The surface this binder covers is a broad face of beta strands on a YybH family protein from an unclassified Pseudomonas, together with the loops at its edges. Nonpolar side chains lie among charged ones there, and the binder, a helical protein of 94 residues, lays its second and third helices across them. Nothing here is measured: all structures and binding effects are computed predictions.

The target sequence: MDLKSTVQQAINKVAEAIATRCVENVLALYTPDACFLAGDQRVLPGRQAIEGYIRRLFELNINGAVFTTETVEDLGGAVLEVGSYEMFTQGRQSVVEGDYMIVWKHQEEQGWLIHRDAFSLLQESLLAPEIKG

The starting design: SERERVKAELREIVADFDRSLKRFVRDNPEMDLEDRIAVLKRILIAYAERLMKAVSGFIKKDDEEIFPDFLEALLELYVIYIPTVREVRRAAAS

Backbone model:
């Protein structure tokens, strides 16, 4: 199986975890020392920042996502992915779309985990009707 | 050292990315919004590739000493990219 297909399968597990609406299921897909970039231009280290962002997604009633892997690069101990995404509420109503960057690490027992994560446009989805009206 | 030269190159690539994005936004105010967003993404990918090429001269498997600097530079591209996309969308909505 090529690297792009492997990474697509890994990010599909994130979509599956989002569908459970269980914070622990999503958080379990991150390395213990993951860093997350969202919202304010500064990286907040640690699982507390990531947990808070996941809870915000569920507060927006997000229960589904589709991720499309566009490029992958093997970094010799990690894999860089760039892709695009769309997230949905109940009834498959699209509420946010954008692009993302993920640095993946393979863990022998846990498989592929997110080590660095950056998503664009998530906060701008709250303004999407004005932009594309 | 060779590593210090590569670190300096990574920083210059990030700075050049910042300049390229600002120049593109400044020079293309009349371009369609969707086209502008697509170009911004292509620039991001091109500069991520430049970062990878900068470290490729040290194609040393598991060179842990350069890897944190490479990851930091990648994140810095995104730190620049996200506000740029946000500003382009905001300006188009006005």
């Amino acid at each position: 199986m090529d690297l792009k297909s492997t990474v697509q399968q890994a990010i599909n597990k994130v979509a599956e975890a989002i569908a459970t609406r269980c914070v622990e299921n999503v958080l379990a897909l991150y390395t213990p020392d993951a860093c997350f970039l969202a919202g304010d231009q500064r990286v907040l280290p640690g699982r507390q920042a990531i947990e808070g962002y996941i809870r915000r997604l569920f507060e927006l009633n997000i229960n589904g996502a589709v991720f499309t892997t566009e490029t992958v690069e093997d970094l010799g101990g990690a894999v860089l992915e760039v892709g695009s995404y769309e997230m949905f509420t109940q009834g498959r109503q699209s509420v946010v779309e954008g692009d993302y960057m993920i640095v993946w690490k393979h863990q022998e027992e846990q498989g592929w985990l997110i080590h660095r994560d950056a998503f664009s446009l998530l906060q701008e989805s709250l303004l999407a009707p004005e932009i594309k009206g | 050292s060779e590593r210090e030269r590569v670190k300096a190159e990574l920083r210059e690539i990030v700075a050049d990315f910042d300049r390229s994005l600002k120049r593109f936004v400044r020079d293309n105010p009349e371009m369609d919004l969707e086209d502008r967003i697509a170009v911004l993404k292509r620039i991001l990918i091109a500069y991520a590739e430049r970062l990878m090429k900068a470290v490729s001269g040290f194609i040393k498997k598991d060179d842990e000493e350069i890897f944190p600097d490479f990851l930091e530079a990648l994140l810095e591209l995104y730190v620049i990219y996200i506000p740029t996309v946000r500003e382009v969308r905001r300006a188009a909505a006005s």

Each step makes one or more substitutions in the working design, the best so far, and is compared with it. Substitutions are always in the binder and are carried forward only when they improve on that design.

What follows from changing glutamate 34 to lysine, reversing a charge on helix 2 that has no steady contact with the target? Predicted binding stays about the same. Lys34 finds no lasting partner either, so the position probably contributes little to the interface.

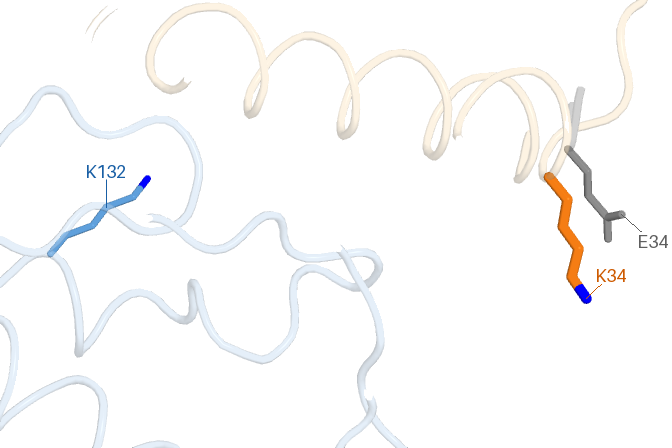
Glutamate 34 to lysine near target Lys132, with the old side chain gray, the new one orange and target residues blue. In every panel, a dashed line is a polar contact in that particular model; a bond that most other predictions lack is treated as absent in the text.

How does the design respond to isoleucine 37 to asparagine together with lysine 60 to arginine, both on helix 2 and neither in regular touch with the target? The pair is roughly level by the score. The new side chains also stay clear of the target, and the starting design stands.

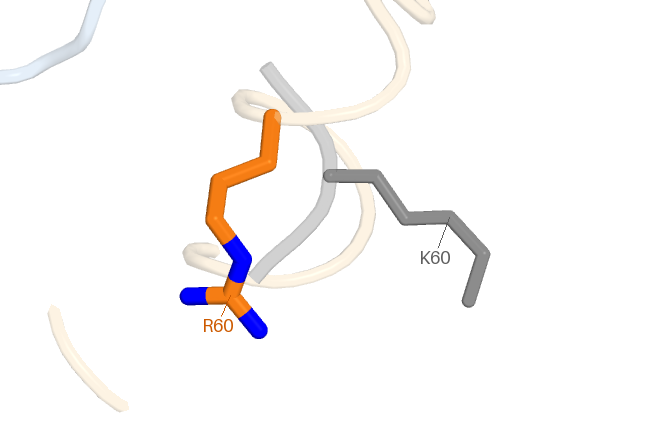
Lysine 60 to arginine, with no target residue close enough to draw.

On helix 3, Val79 rests against target Leu37 and Arg89 against target Leu121. What happens with valine 79 to histidine and arginine 89 to valine? This variant is predicted to bind worse, and it has no reliable docked position. A bulkier, polar histidine may suit the leucine poorly, or a short valine may fall out of reach, but the two effects cannot be separated.

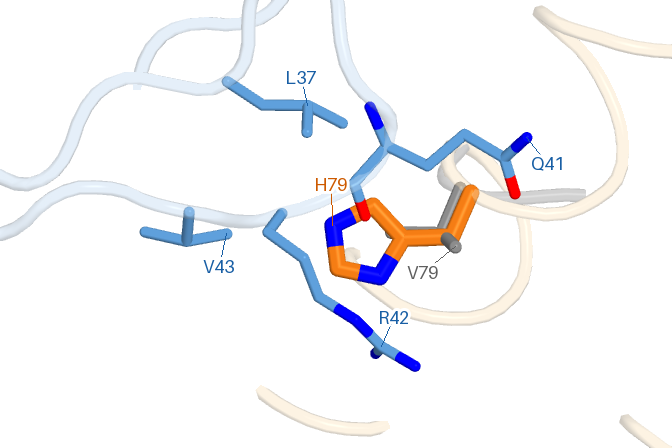
Valine 79 to histidine, overlaid on the earlier pose, with target Leu37, Gln41, Arg42 and Val43.

Met52 on helix 2 lies against target Glu73 and Leu75, while Lys60 remains unengaged. What comes of methionine 52 to valine combined with lysine 60 to arginine? The combination is predicted to bind better and becomes the working design. Val52 keeps the contact with target Leu75, and Arg60 has no steady partner. A compact nonpolar group may fit this edge more comfortably than flexible methionine. Since Arg60 also appeared in a neutral pair, valine is the likelier cause, though it is never tested alone.

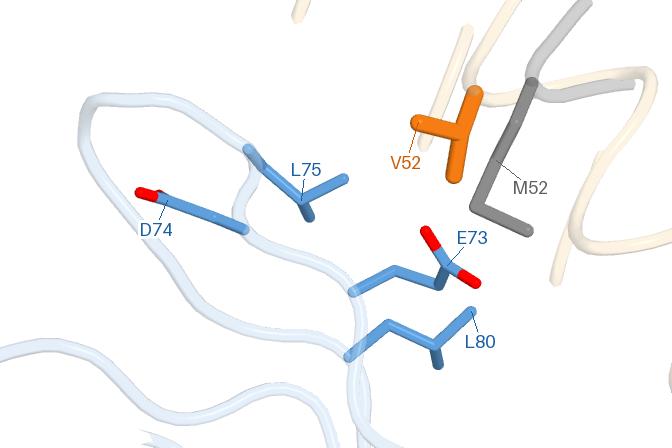
Methionine 52 to valine, with target Glu73, Asp74, Leu75 and Leu80.

Phe67 on helix 3 leans on target Ala78 and Lys105. How does phenylalanine 67 to isoleucine fare? It is inferior by the score. Ile67 makes no lasting contact, and farther along the helix Arg86 loses a salt bridge to target Asp40. Isoleucine is just as nonpolar, so the site appears to need the reach or flat face of the ring.

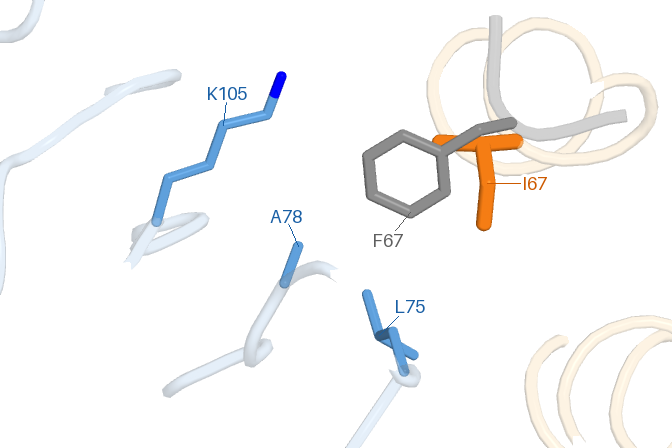
Phenylalanine 67 to isoleucine, with target Leu75, Ala78 and Lys105.

Lys41 on helix 2 forms a salt bridge with target Glu70, hydrogen bonds to the backbone of target Gly83 and lies against target Asp99. What is the effect of lysine 41 to asparagine? The design is predicted to bind far worse, with no dependable pose. Asparagine is short and neutral, and presumably cannot stand in for a positive charge extended between acidic residues.

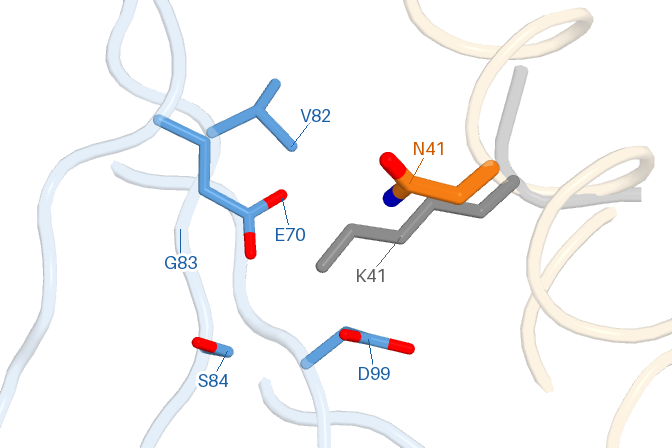
Lysine 41 to asparagine, with target Glu70, Val82, Gly83, Ser84 and Asp99.

Tyr81 on helix 3 hydrogen bonds to target Asp99. Where does tyrosine 81 to arginine lead? The result is far inferior by the score, and the binder cannot be placed with confidence. Arginine could in principle pair with aspartate, so complementary charge seems insufficient here. The rigid ring and its precisely placed hydroxyl may be what counts.

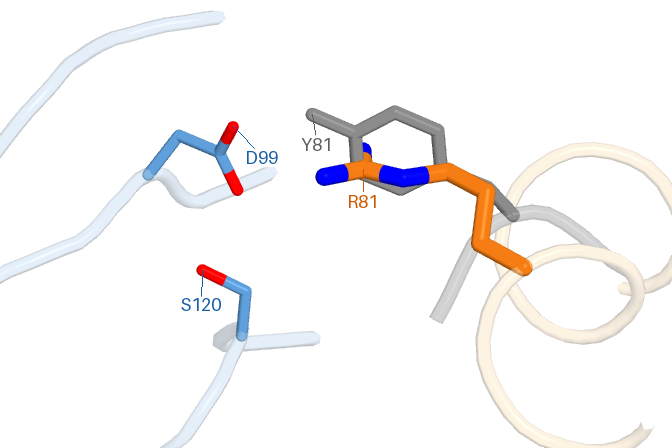
Tyrosine 81 to arginine, overlaid on the earlier pose, with target Asp99 and Ser120.

What about lysine 41 to glutamate along with arginine 86 to methionine? Lys41 has its contacts with target Glu70, Gly83 and Asp99, and Arg86 on helix 3 makes salt bridges to target Asp40 and Glu124. The double substitution is predicted to bind far worse and yields no trustworthy complex. Glu41 would face like charges, and Met86 cannot form salt bridges. Replacing Lys41 alone is already very costly, so this step says little about Arg86.

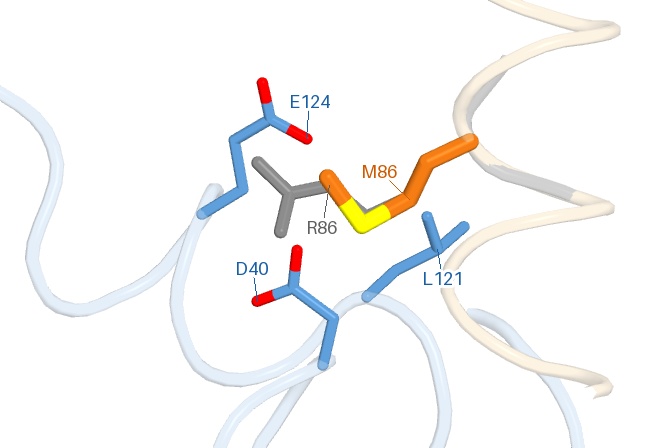
Arginine 86 to methionine, overlaid on the earlier pose, with target Asp40, Leu121 and Glu124.

Tyr78, midway along helix 3, sits among target Leu37, Tyr100, Met101, Ala118 and Phe119, and hydrogen bonds to the backbone of target Asp99. What does tyrosine 78 to phenylalanine do? It is predicted to bind far better, and the working design takes it on. Phe78 keeps those neighbors and also presses against target Asp99 and Ser120, although Arg86 loses its bridge to target Asp40. Burying a hydroxyl means stripping water from it, and the hydrogen bond may not have repaid that cost. A plain ring probably settles more easily into this largely nonpolar site.

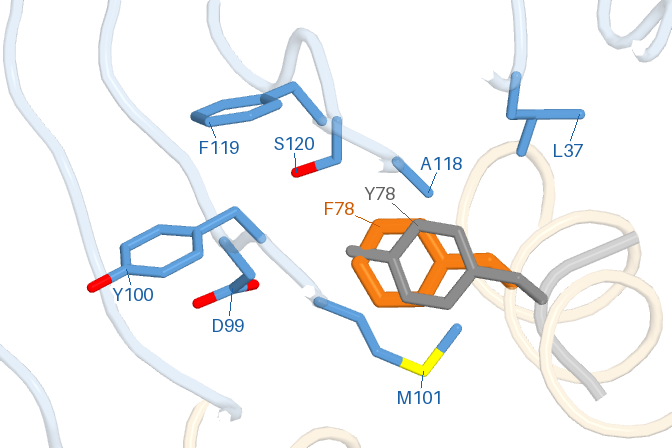
Tyrosine 78 to phenylalanine, with target Leu37, Asp99, Tyr100, Met101, Ala118, Phe119 and Ser120.

The binder's Leu75, on helix 3, touches target Val43. How does leucine 75 to glutamate compare? Predicted binding is essentially unchanged, so leucine stays. Glu75 lies against target Leu37 and forms a salt bridge with target Arg116. The new pairing may simply offset the loss of a nonpolar side chain.

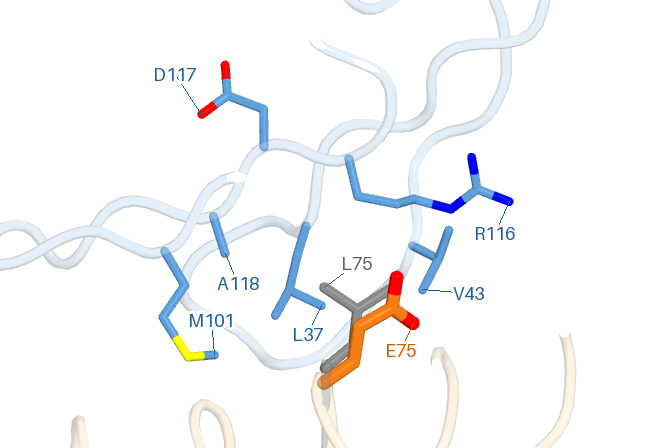
Leucine 75 to glutamate, with target Leu37, Val43, Met101, Arg116, Asp117 and Ala118.

Pro83 on helix 3 only grazes target Gln41. What results from proline 83 to arginine? The variant is superior by the score and is carried forward. Arg83 rests on target Asp40 and forms a salt bridge with it, and Arg86 regains its own bridge there, while Phe78 loses touch with target Leu37. The charge pairing may help, but so may removing proline, which lacks the backbone hydrogen that a regular helix uses for bonding.

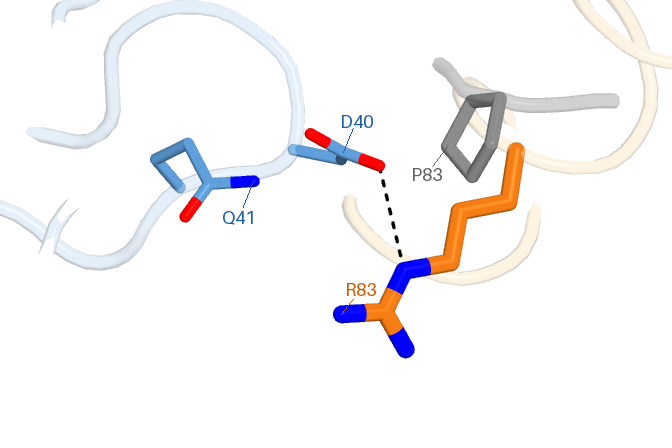
Proline 83 to arginine, with target Asp40 and Gln41.

Near the end of helix 3, Arg90 has a salt bridge to target Glu124. What is the consequence of arginine 90 to methionine? The score hardly moves, and the substitution is not kept. Met90 has no steady contact, which suggests that this peripheral bridge is worth little, as is common for charge pairs exposed to water.

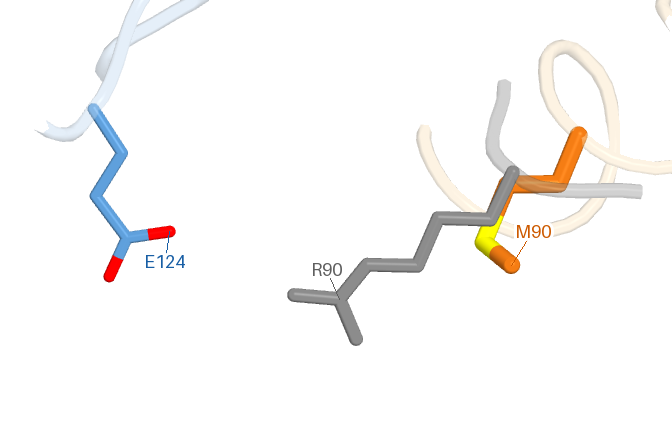
Arginine 90 to methionine, with target Glu124.

Tyr81 now both hydrogen bonds to target Asp99 and lies against it. How does tyrosine 81 to proline turn out? It is predicted to bind far worse, and no convincing pose emerges. Proline offers neither the aromatic ring nor the hydroxyl, and it may also distort the helix.

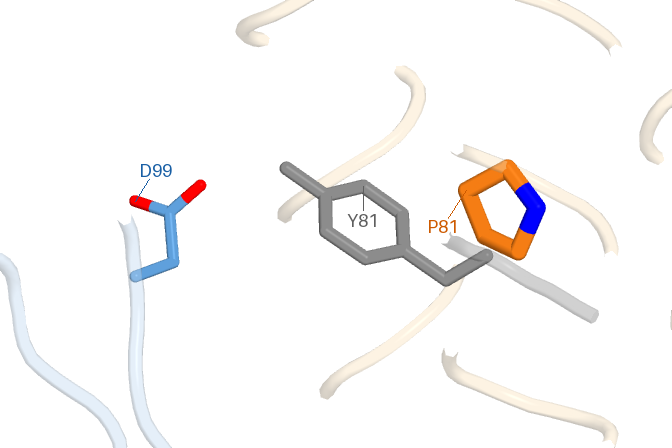
Tyrosine 81 to proline, with target Asp99.

And tyrosine 81 to methionine, starting from the same contacts with target Asp99? By the score it is far inferior. Met81 turns to target Met101 and the binder shifts. Its Leu44 and Arg89 pick up target Met101 and Leu121 respectively, but its Leu71 leaves target Val103 and Arg116, and its Leu74 leaves target Leu80. Methionine suits helices, so backbone strain alone cannot explain the losses at this position. Arginine, proline and methionine all lack the ring and hydroxyl, which together likely hold the binder in register.

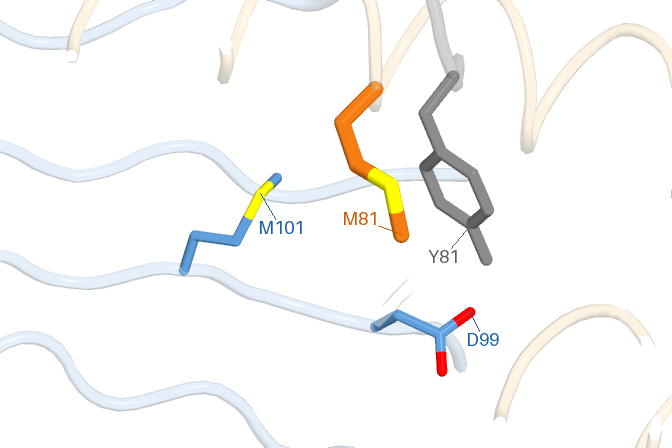
Tyrosine 81 to methionine, with target Asp99 and Met101.

Pro68, early in helix 3, has no regular partner on the target. What happens on changing proline 68 to glutamate? The design is predicted to bind better, and Glu68 joins the working design. It forms a salt bridge with target Arg116, while neighboring Phe67 gains a contact with target His115. Glutamate at position 75 reaches the same arginine without benefit, so the gain here may come from adding the bridge without giving up a contact, or from replacing proline.

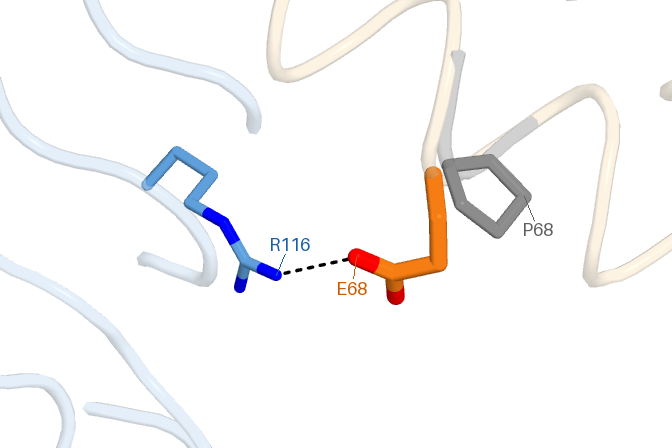
Proline 68 to glutamate, with target Arg116.

Lys41 at this point bridges to both target Glu70 and Asp99 and still bonds to the backbone of target Gly83. What does lysine 41 to histidine bring? This version is predicted to bind far worse. His41 merely rests against target Glu70, and Phe67 loses contact with target Lys105. Histidine is shorter and mostly uncharged at neutral pH. Like asparagine and glutamate, it lacks the long, positive side chain this acidic site appears to require.

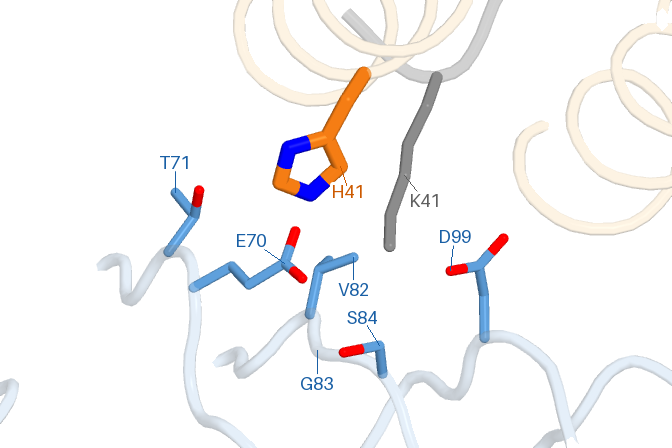
Lysine 41 to histidine, with target Glu70, Thr71, Val82, Gly83, Ser84 and Asp99.

Leu74 on helix 3 nestles against target Leu80 and Met101. How does leucine 74 to phenylalanine perform? It is predicted to bind about as well, and leucine remains. Phe74 keeps both neighbors and adds target Ile102, Val103, Arg116 and Ala118, while the binder's Leu44, Val52 and Phe67 also gain contacts. The contacts do not explain the tie, and a longer list of neighbors need not mean a better fit.

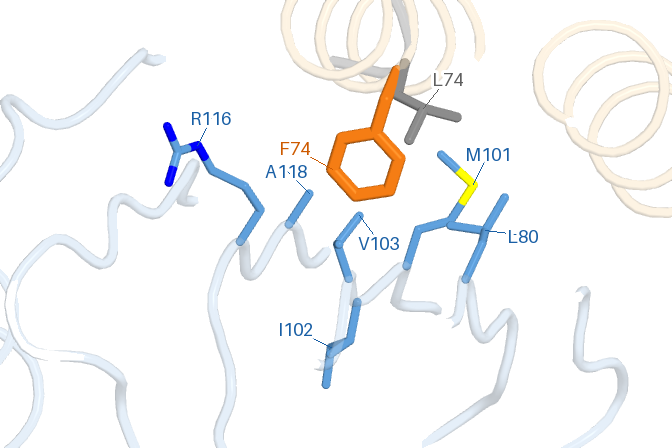
Leucine 74 to phenylalanine, with target Leu80, Met101, Ile102, Val103, Arg116 and Ala118.

The binder's Leu75 now lies against target Leu37. What comes of leucine 75 to methionine? The two designs are comparable by the score, so nothing is carried forward. Met75 touches target Val43 and Ala118 instead, and Phe67 loses target His115. With leucine, glutamate and methionine all faring alike, this position seems tolerant.

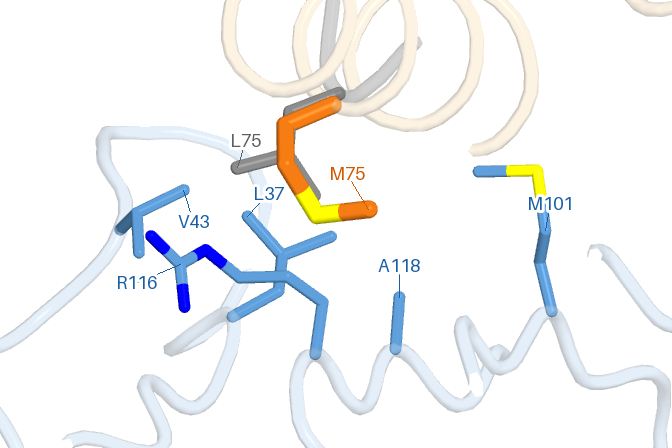
Leucine 75 to methionine, with target Leu37, Val43, Met101, Arg116 and Ala118.

Arg83 lies against target Asp40 and forms a salt bridge with it. What follows from arginine 83 to glutamate? Predicted binding is little different, and arginine is retained. Glu83 has no steady contact, and Arg86 loses its bridge to target Glu124. Since the opposite charge does about as well, the earlier gain at position 83 probably owes more to removing proline than to the salt bridge.

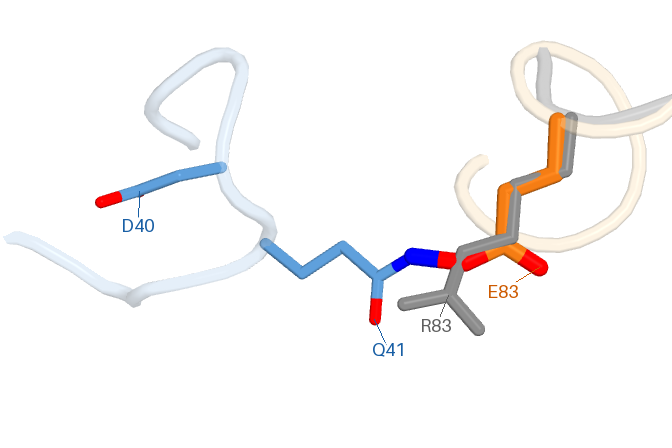
Arginine 83 to glutamate, with target Asp40 and Gln41.

The best design overall carries methionine 52 to valine, lysine 60 to arginine, proline 68 to glutamate, tyrosine 78 to phenylalanine and proline 83 to arginine. It is predicted to bind far better than the starting design, and its interface is modelled with confidence.

Its sequence: SERERVKAELREIVADFDRSLKRFVRDNPEMDLEDRIAVLKRILIAYAERLVKAVSGFIRKDDEEIFEDFLEALLELFVIYIRTVREVRRAAAS

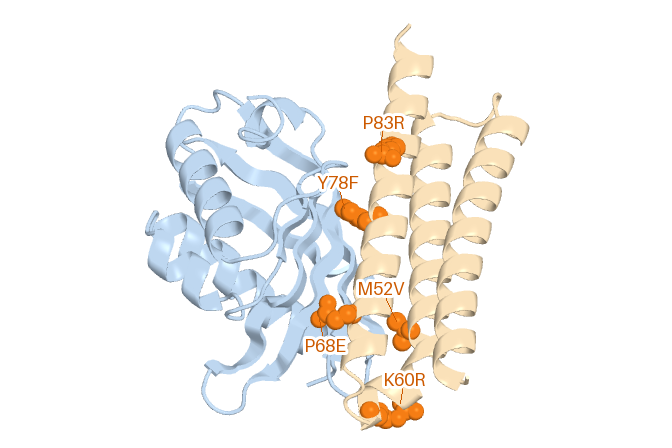
The whole final complex, with the target pale blue, the binder pale orange and the side chains that differ from the start as orange spheres.

For this target, the predictions favor a nonpolar center held in place by specific polar contacts. The binder's position 41 needs a long, positive lysine reaching target Glu70, Asp99 and the Gly83 backbone, and position 81 needs tyrosine bonded to target Asp99. Position 78 prefers a ring without a hydroxyl against target Tyr100, Met101, Ala118 and Phe119, and position 67 prefers phenylalanine beside target Ala78, Lys105 and His115. Between them, the binder's Leu71 and Leu74 cover target Val103, Leu80 and Met101, while a compact valine at 52 appears to suit target Leu75.

Toward the edges, the predictions favor replacing the prolines of helix 3, with glutamate at 68 facing target Arg116 and either charge serving at 83. Binder positions 74, 75 and 90 allow some variety, and extra contacts or salt bridges are no guarantee of improvement. The changes to avoid are replacing Lys41 or Tyr81, shrinking Phe67, burying a hydroxyl at 78, and pairing histidine at 79 with valine at 89.